User: The target is immunity protein 50 of a polymorphic toxin system from Paenibacillus sp. CF384: MWVDCLDRNIFIKSLYREVPHLKDIRINGLSIKDEGNRVTLGFDMPYYAEFPPQKWSGLGYRLIFVEVDLFGIKELAIKSSKNTYRGDILIEKDDNHILNVKIEGAVNATIQAECGLIQRVSAY

The starting design is a 64-residue minibinder: GTRVKIKRYRLRPGVTLTVTIIYDDDGNPSFDIKLTKSSSSSSSSSSRNFDLTLRADGDLDEDD

Predicted complex (target, then binder):
Amino acid sequence: MWVDCLDRNIFIKSLYREVPHLKDIRINGLSIKDEGNRVTLGFDMPYYAEFPPQKWSGLGYRLIFVEVDLFGIKELAIKSSKNTYRGDILIEKDDNHILNVKIEGAVNATIQAECGLIQRVSAY
Amino acid sequence: GTRVKIKRYRLRPGVTLTVTIIYDDDGNPSFDIKLTKSSSSSSSSSSRNFDLTLRADGDLDEDD
Repeated sequence: MWVDCLDRNIFIKSLYREVPHLKDIRINGLSIKDEGNRVTLGFDMPYYAEFPPQKWSGLGYRLIFVEVDLFGIKELAIKSSKNTYRGDILIEKDDNHILNVKIEGAVNATIQAECGLIQRVSAY
Repeated sequence: GTRVKIKRYRLRPGVTLTVTIIYDDDGNPSFDIKLTKSSSSSSSSSSRNFDLTLRADGDLDEDD
């Protein structure tokens, strides 16, 4: 499961019975930071939390935004067209424990990183 | 034909970001962004601190 490849994944795993696959999701942005040593990927989950924390109750939230930070960037290639960034996100670790992130759809990307973590999970 | 702009940024020694902007016949941009690593030093010793963001609306933002 993609979420198991990332550090700081306990809270997001508590929101769902099974964390959904990232199929046909909205990709909000991709940032290259820290002199190319960090990539931040922002996206919406395919649907709202099944078990939201009580502090979210009554606030009208309908969507979950996630930021993933990738560190130790070994490879980065991105091709995009204008306008709409919808697609699939695949996250795997290979036999050398390298994190392989692939985005397929209106944006296409290949990123290899030494590690990654879930930086932010927000409702809105 | 097709118009192309190429921007190269030296993020740190041996690490270059190449941004290729390809405009279609209607003037709409597409982006090709590639990080290249090299063990050889460049002739320039300066590096730039900036963040590059490809946004959902198709904008490419450069923050210094």

Where does it sit?

Advisor: All structures and effects here are computed, not determined by experiment. The binder's third strand pairs backbone to backbone with target Leu76, Ile78 and Ser80, and its fourth with target Leu30 and Ile32. Its first strand reaches the loop carrying target Glu35. From here on, residues are the binder's unless marked as the target's.

User: Take leucine in place of Ser47, in a loop, and isoleucine in place of Glu62, on the fifth strand. Neither original residue steadily touches the target. Would this mutant bind less well than the start?

Advisor: No, it is predicted to bind better and becomes the running best. Leu47 grazes target Glu35, Ile62 makes no lasting contact, and Leu52 now rests against target Ile32. The benefit may be indirect.

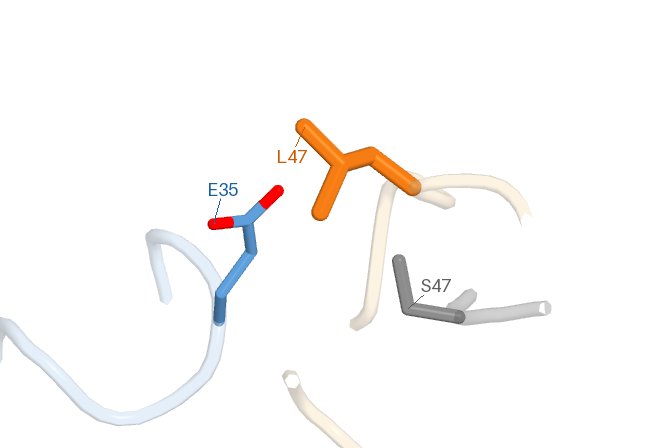
Leucine in place of Ser47 near target Glu35, with the old side chain gray, the new one orange and the target's residues blue. In every panel, a dashed line is a polar contact in that particular model; the text counts only contacts that most of the models share.

User: Phe31 shares a backbone hydrogen bond with target Ser80, and loop residue Arg48 brushes target Glu35. Would you expect tyrosine in place of Phe31 and lysine in place of Arg48 to destabilise the complex?

Advisor: No, it is likely stabilised, and both changes carry forward. The contacts stay the same and don't explain the gain.

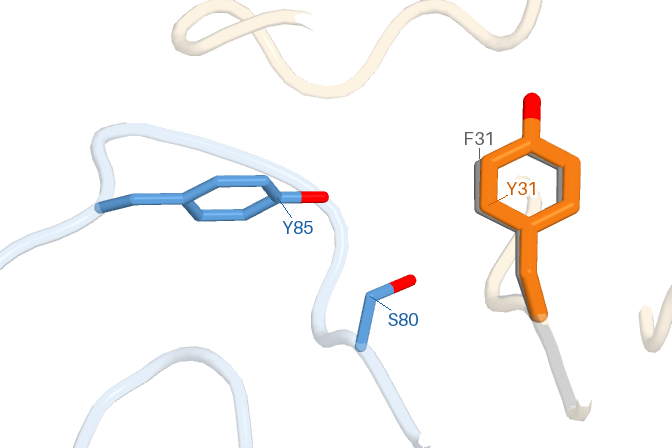
Tyrosine in place of Phe31, with target Ser80 and Tyr85.

User: On the third strand, Asn28 grazes target Lys82 and Asp32 lies against target Lys79. Predict how affinity shifts with aspartate in place of Asn28 and serine in place of Asp32.

Advisor: In neither direction; predicted affinity is about unchanged, so the running best stays. Asp28 forms a salt bridge with target Lys82, while Ser32 only skims target Ile78 and Lys79. The gain and loss may cancel.

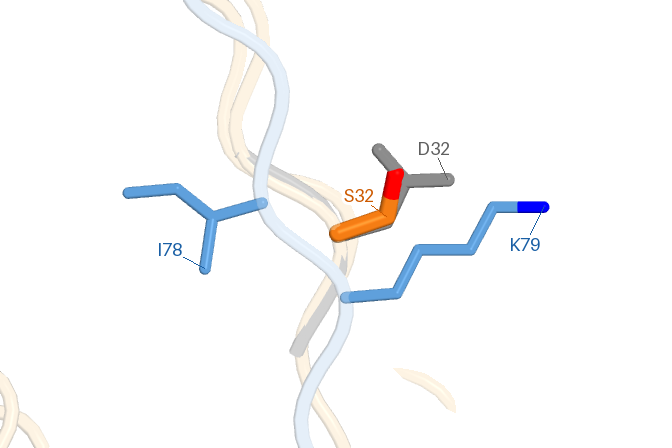
Serine in place of Asp32, with target Ile78 and Lys79.

User: Lys37 hydrogen-bonds to target Ile73's backbone and leans on target Lys74. Leu54 pairs with target Leu30 and meets target Tyr85. Would a mutant with serine in place of Lys37 and phenylalanine in place of Leu54 bind less well?

Advisor: Yes, far less well in the prediction. Ser37 loses its hold, while Phe54 keeps the pairing but turns to target Ser80 and Val107. Serine may be too short, the ring too bulky, or both.

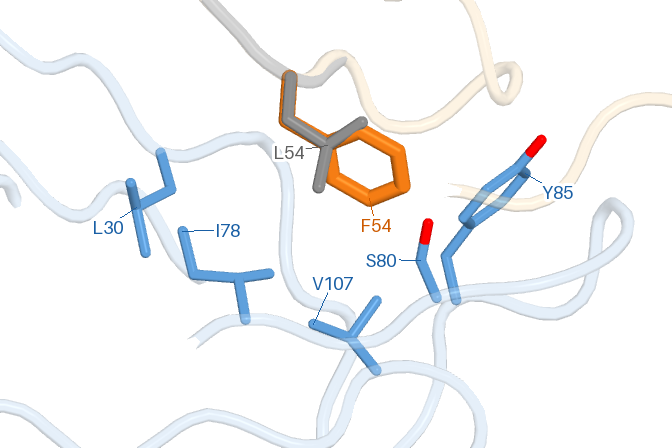
Phenylalanine in place of Leu54, with target Ser80, Tyr85 and Val107.

User: Leu17, on the second strand, rests on target Ile32, and Lys34 brushes target Leu76 and Ala77. Would isoleucine in place of Leu17 and phenylalanine in place of Lys34 destabilise the complex?

Advisor: Yes, it is likely destabilised. Phe34 lies against target Ala77, but Ile17 only grazes target Ile32 and Leu76, and Lys37 leaves target Lys74. Looser packing may outweigh the ring's contribution.

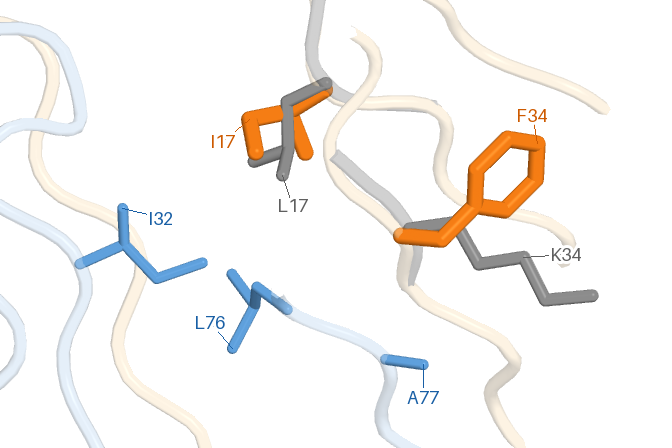
Phenylalanine in place of Lys34 and isoleucine in place of Leu17, with target Ile32, Leu76 and Ala77.

User: Loop residue Ser46 hydrogen-bonds to target Glu35, and Leu52 meets target Ile32 through both backbone and side chain. Which way does affinity move with proline in place of Ser46 and alanine in place of Leu52?

Advisor: Downward; affinity is expected to drop. Pro46 loses the hydrogen bond, and Ala52 keeps only the backbone pairing. Either the missing hydroxyl or the reduced hydrophobic cover could be responsible.

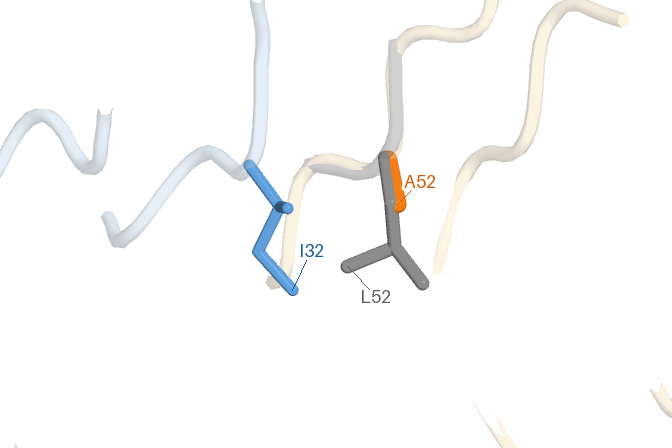
Alanine in place of Leu52, with target Ile32.

User: Pro29 lightly touches target Lys82, as Leu47 does target Glu35. Would a mutant with alanine in place of Pro29 and phenylalanine in place of Leu47 bind less well?

Advisor: Yes, modelled binding is weaker. Neither new residue keeps a steady contact, and packing fades between Arg12 and target Glu35 and between Asp51 and target Lys33. The binder may settle differently.

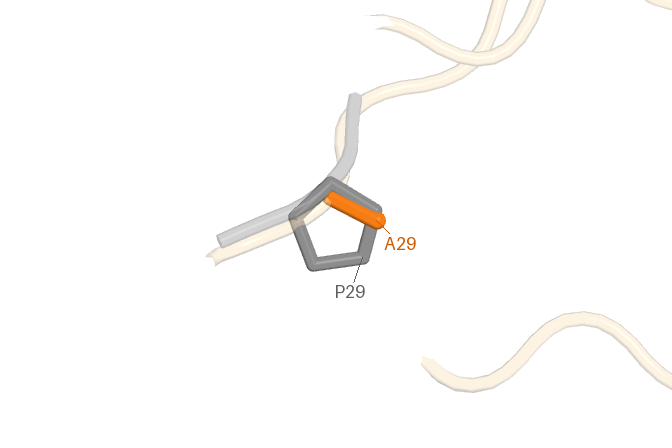
Alanine in place of Pro29, with no target residue close enough to draw.

User: Leu52 nestles against target Ile32, and Thr53 against target Ser31. Would you expect valine in place of Leu52 and serine in place of Thr53 to destabilise the complex?

Advisor: Yes, it is likely destabilised severely. Val52 retains only its backbone bond, and Ser53 hydrogen-bonds to target Ser31. Both side chains shrink, suggesting that a polar contact cannot replace the fourth strand's nonpolar packing.

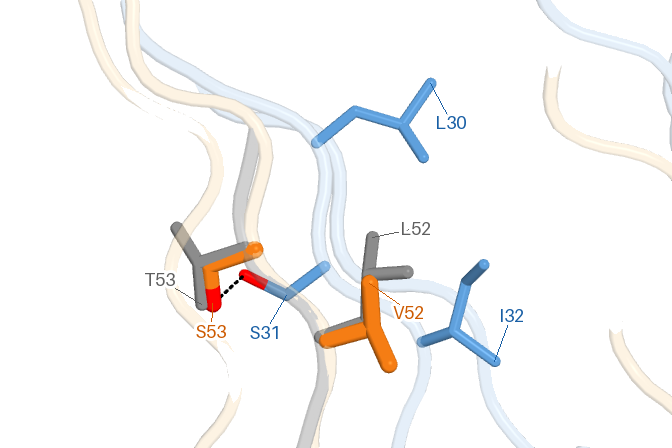
Valine in place of Leu52 and serine in place of Thr53, with target Leu30, Ser31 and Ile32.

User: Predict the affinity shift for glutamine in place of Asn28, which skims target Lys82, and tryptophan in place of Thr53, which sits on target Ser31.

Advisor: Downward; computed affinity falls. Gln28 loses contact, while Trp53 spreads over target Gly29, Leu30 and Ser31. This strand edge may offer a large ring little burial, though glutamine could also be the cause.

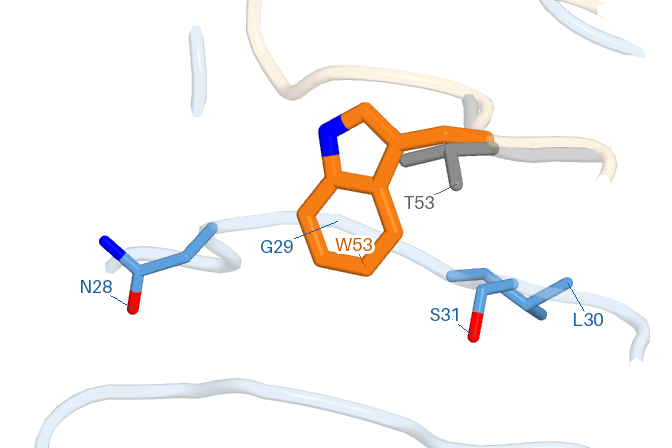
Tryptophan in place of Thr53, with target Gly29, Leu30 and Ser31.

User: Asp32 contacts target Lys79, and Ile33 both pairs with and presses against target Ile78. Would a mutant with asparagine in place of both Asp32 and Ile33 bind less well?

Advisor: Yes, far less well by prediction, and the binder cannot be placed reliably. Losing a hydrophobic side chain and a complementary charge plausibly undermines the third strand, and asparagine is a poor strand former.

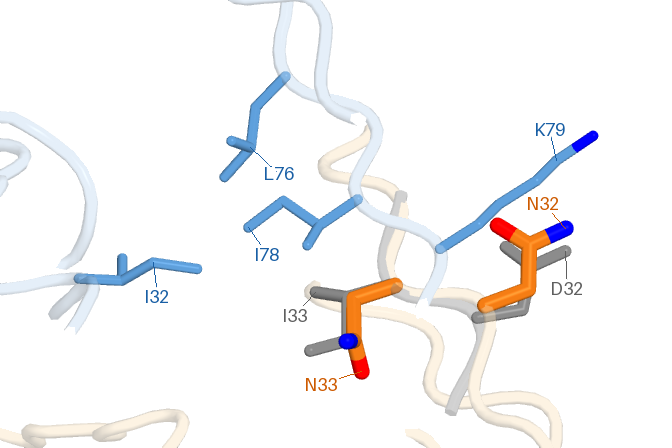
Asparagine in place of Ile33 and Asp32, with target Ile32, Leu76, Ile78 and Lys79.

User: Ile6, on the first strand, has no steady target contact, and Tyr31 pairs with target Ser80. Would valine in place of Ile6 and phenylalanine in place of Tyr31 destabilise the complex?

Advisor: No, stability likely stays about the same, and the running best is kept. Val6 remains out of contact and Phe31 preserves the pairing, suggesting that the tyrosine hydroxyl matters little.

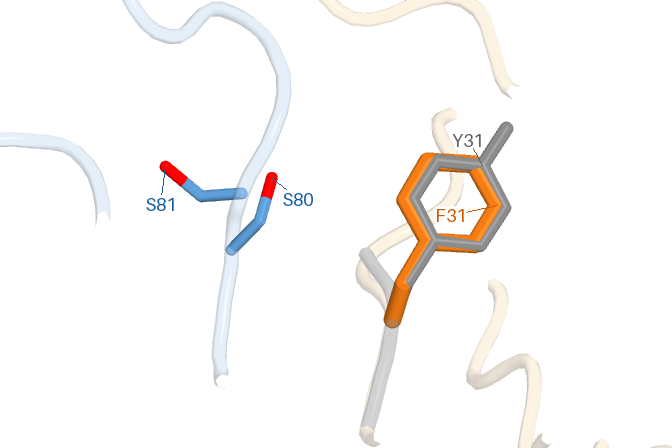
Phenylalanine in place of Tyr31, with target Ser80 and Ser81.

User: Leu11 lies against target Glu35, and Leu52 against target Ile32. Which way does affinity shift with isoleucine in place of Leu11 and lysine in place of Leu52?

Advisor: Steeply downward in the prediction, with no dependable bound arrangement. A charge beside hydrophobic target Ile32 is a plausible cause, but its effect cannot be separated from that of Ile11.

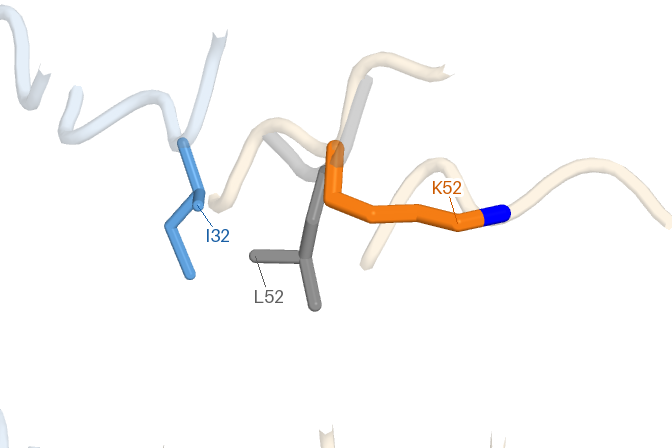
Lysine in place of Leu52, with target Ile32.

User: Pro29 grazes target Lys82, and Ser46 hydrogen-bonds to target Glu35. Would a mutant with tyrosine in place of Pro29 and histidine in place of Ser46 bind less well?

Advisor: Yes, weaker binding is predicted. Tyr29 gains packing and a backbone bond with target Lys82, and Ala56 pairs with target Tyr85, but His46 merely brushes target Glu35. Losing serine's hydrogen bond may outweigh those gains.

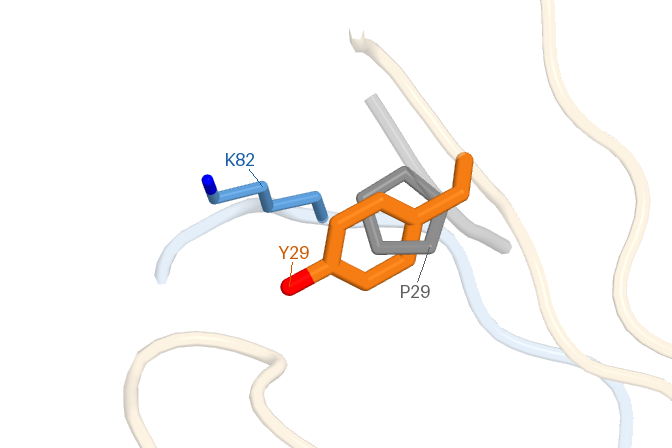
Tyrosine in place of Pro29, with target Lys82.

User: Ile33 meets target Ile78, and Leu54 meets target Leu30 and Tyr85. Would you expect valine in place of Ile33 and tyrosine in place of Leu54 to destabilise the complex?

Advisor: Yes, it is likely destabilised greatly. Val33 keeps its contacts. Tyr54 reaches widely, including to target Ser80, Tyr85 and Val107, but pairs with target Asn28, while Phe50 takes over Leu52's pairing with target Ile32. The ring seems to push the fourth strand out of register.

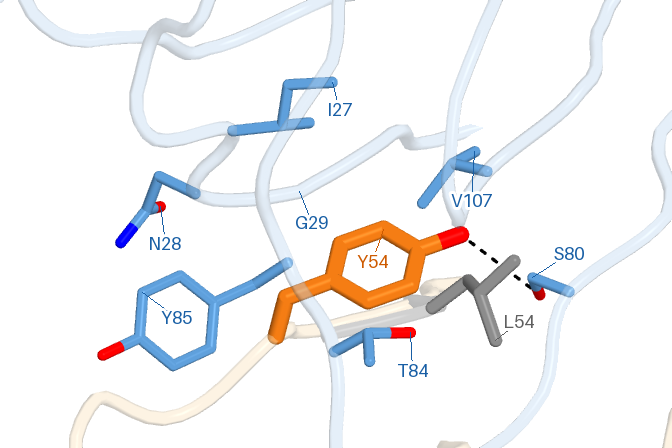
Tyrosine in place of Leu54, with target Asn28, Ser80, Tyr85 and Val107.

User: Predict the affinity shift for phenylalanine in place of Leu11, which rests on target Glu35, and leucine in place of Pro29, which skims target Lys82.

Advisor: Downward; expected affinity drops sharply. Phe11 covers target Ile32, Glu35 and Gly36, and Leu29 grazes target Ser81 and Lys82. Arg12 and Lys37 lose packing, so the added bulk may displace useful contacts.

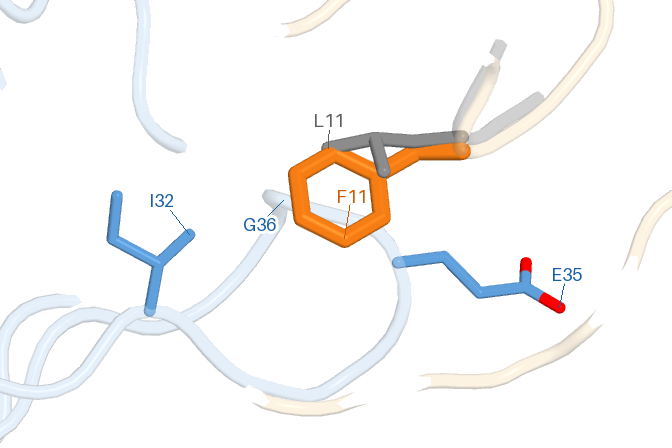
Phenylalanine in place of Leu11, with target Ile32, Glu35 and Gly36.

User: On the fourth strand, Asp51 leans on target Lys33, and Arg55 brushes target Asn28 and Tyr85. Would a mutant with threonine in place of Asp51 and aspartate in place of Arg55 bind less well?

Advisor: No, it is predicted to bind better and becomes the running best. Thr51 only skims target Ile32 and Lys33, as Asp55 does target Asn28, Gly29 and Tyr85. However, new backbone bonds join Ala56 to target Tyr85, and Asp57 and Gly58 to target Asn83. This extended pairing may explain the gain.

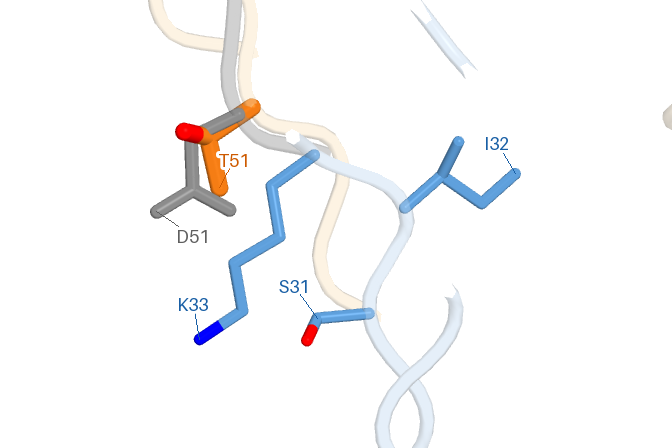
Threonine in place of Asp51, with target Ser31, Ile32 and Lys33.

User: Which design is best overall?

Advisor: That mutant, carrying Tyr31, Leu47, Lys48, Thr51, Asp55 and Ile62. Its interface is confidently modelled, and it is predicted to bind far better than the start: GTRVKIKRYRLRPGVTLTVTIIYDDDGNPSYDIKLTKSSSSSSSSSLKNFTLTLDADGDLDIDD

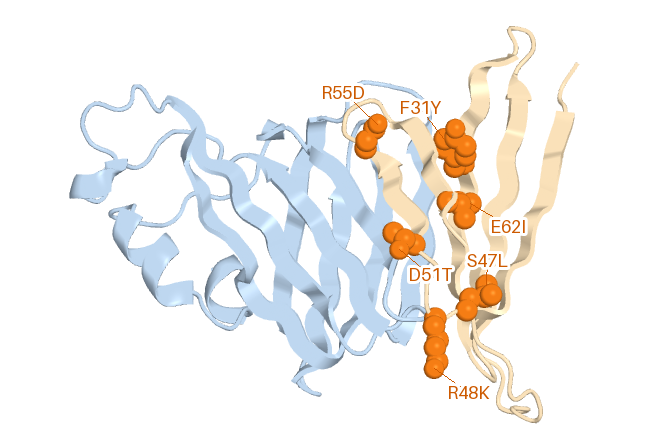
The final complex, with the target pale blue, the binder pale orange and side chains that differ from the start as orange spheres.

User: What does this target want from a binder?

Advisor: The predictions favor backbone pairing along both target strand edges, through binder positions 29 to 35 and 52 to 54, continuing through 56 to 58 onto the loop bearing target Asn83 and Tyr85.

They favor leucine at 17 and 52 against target Ile32, at 54 against target Ile78, and at 11 beside target Glu35, with isoleucine at 33 and threonine at 53. Polar partners surround these: Arg12 and Ser46 for target Glu35, Lys37 for target Ile73's backbone, and Asp32 and Asp59 for target Lys79 and Lys82, respectively.

Because changes come in pairs, individual preferences remain inferences. Still, the predictions argue against shortening or charging position 52, placing asparagine at 33, replacing Pro29 or Ser46, and putting aromatic rings at 11, 53 or 54, even where they touch more of the target.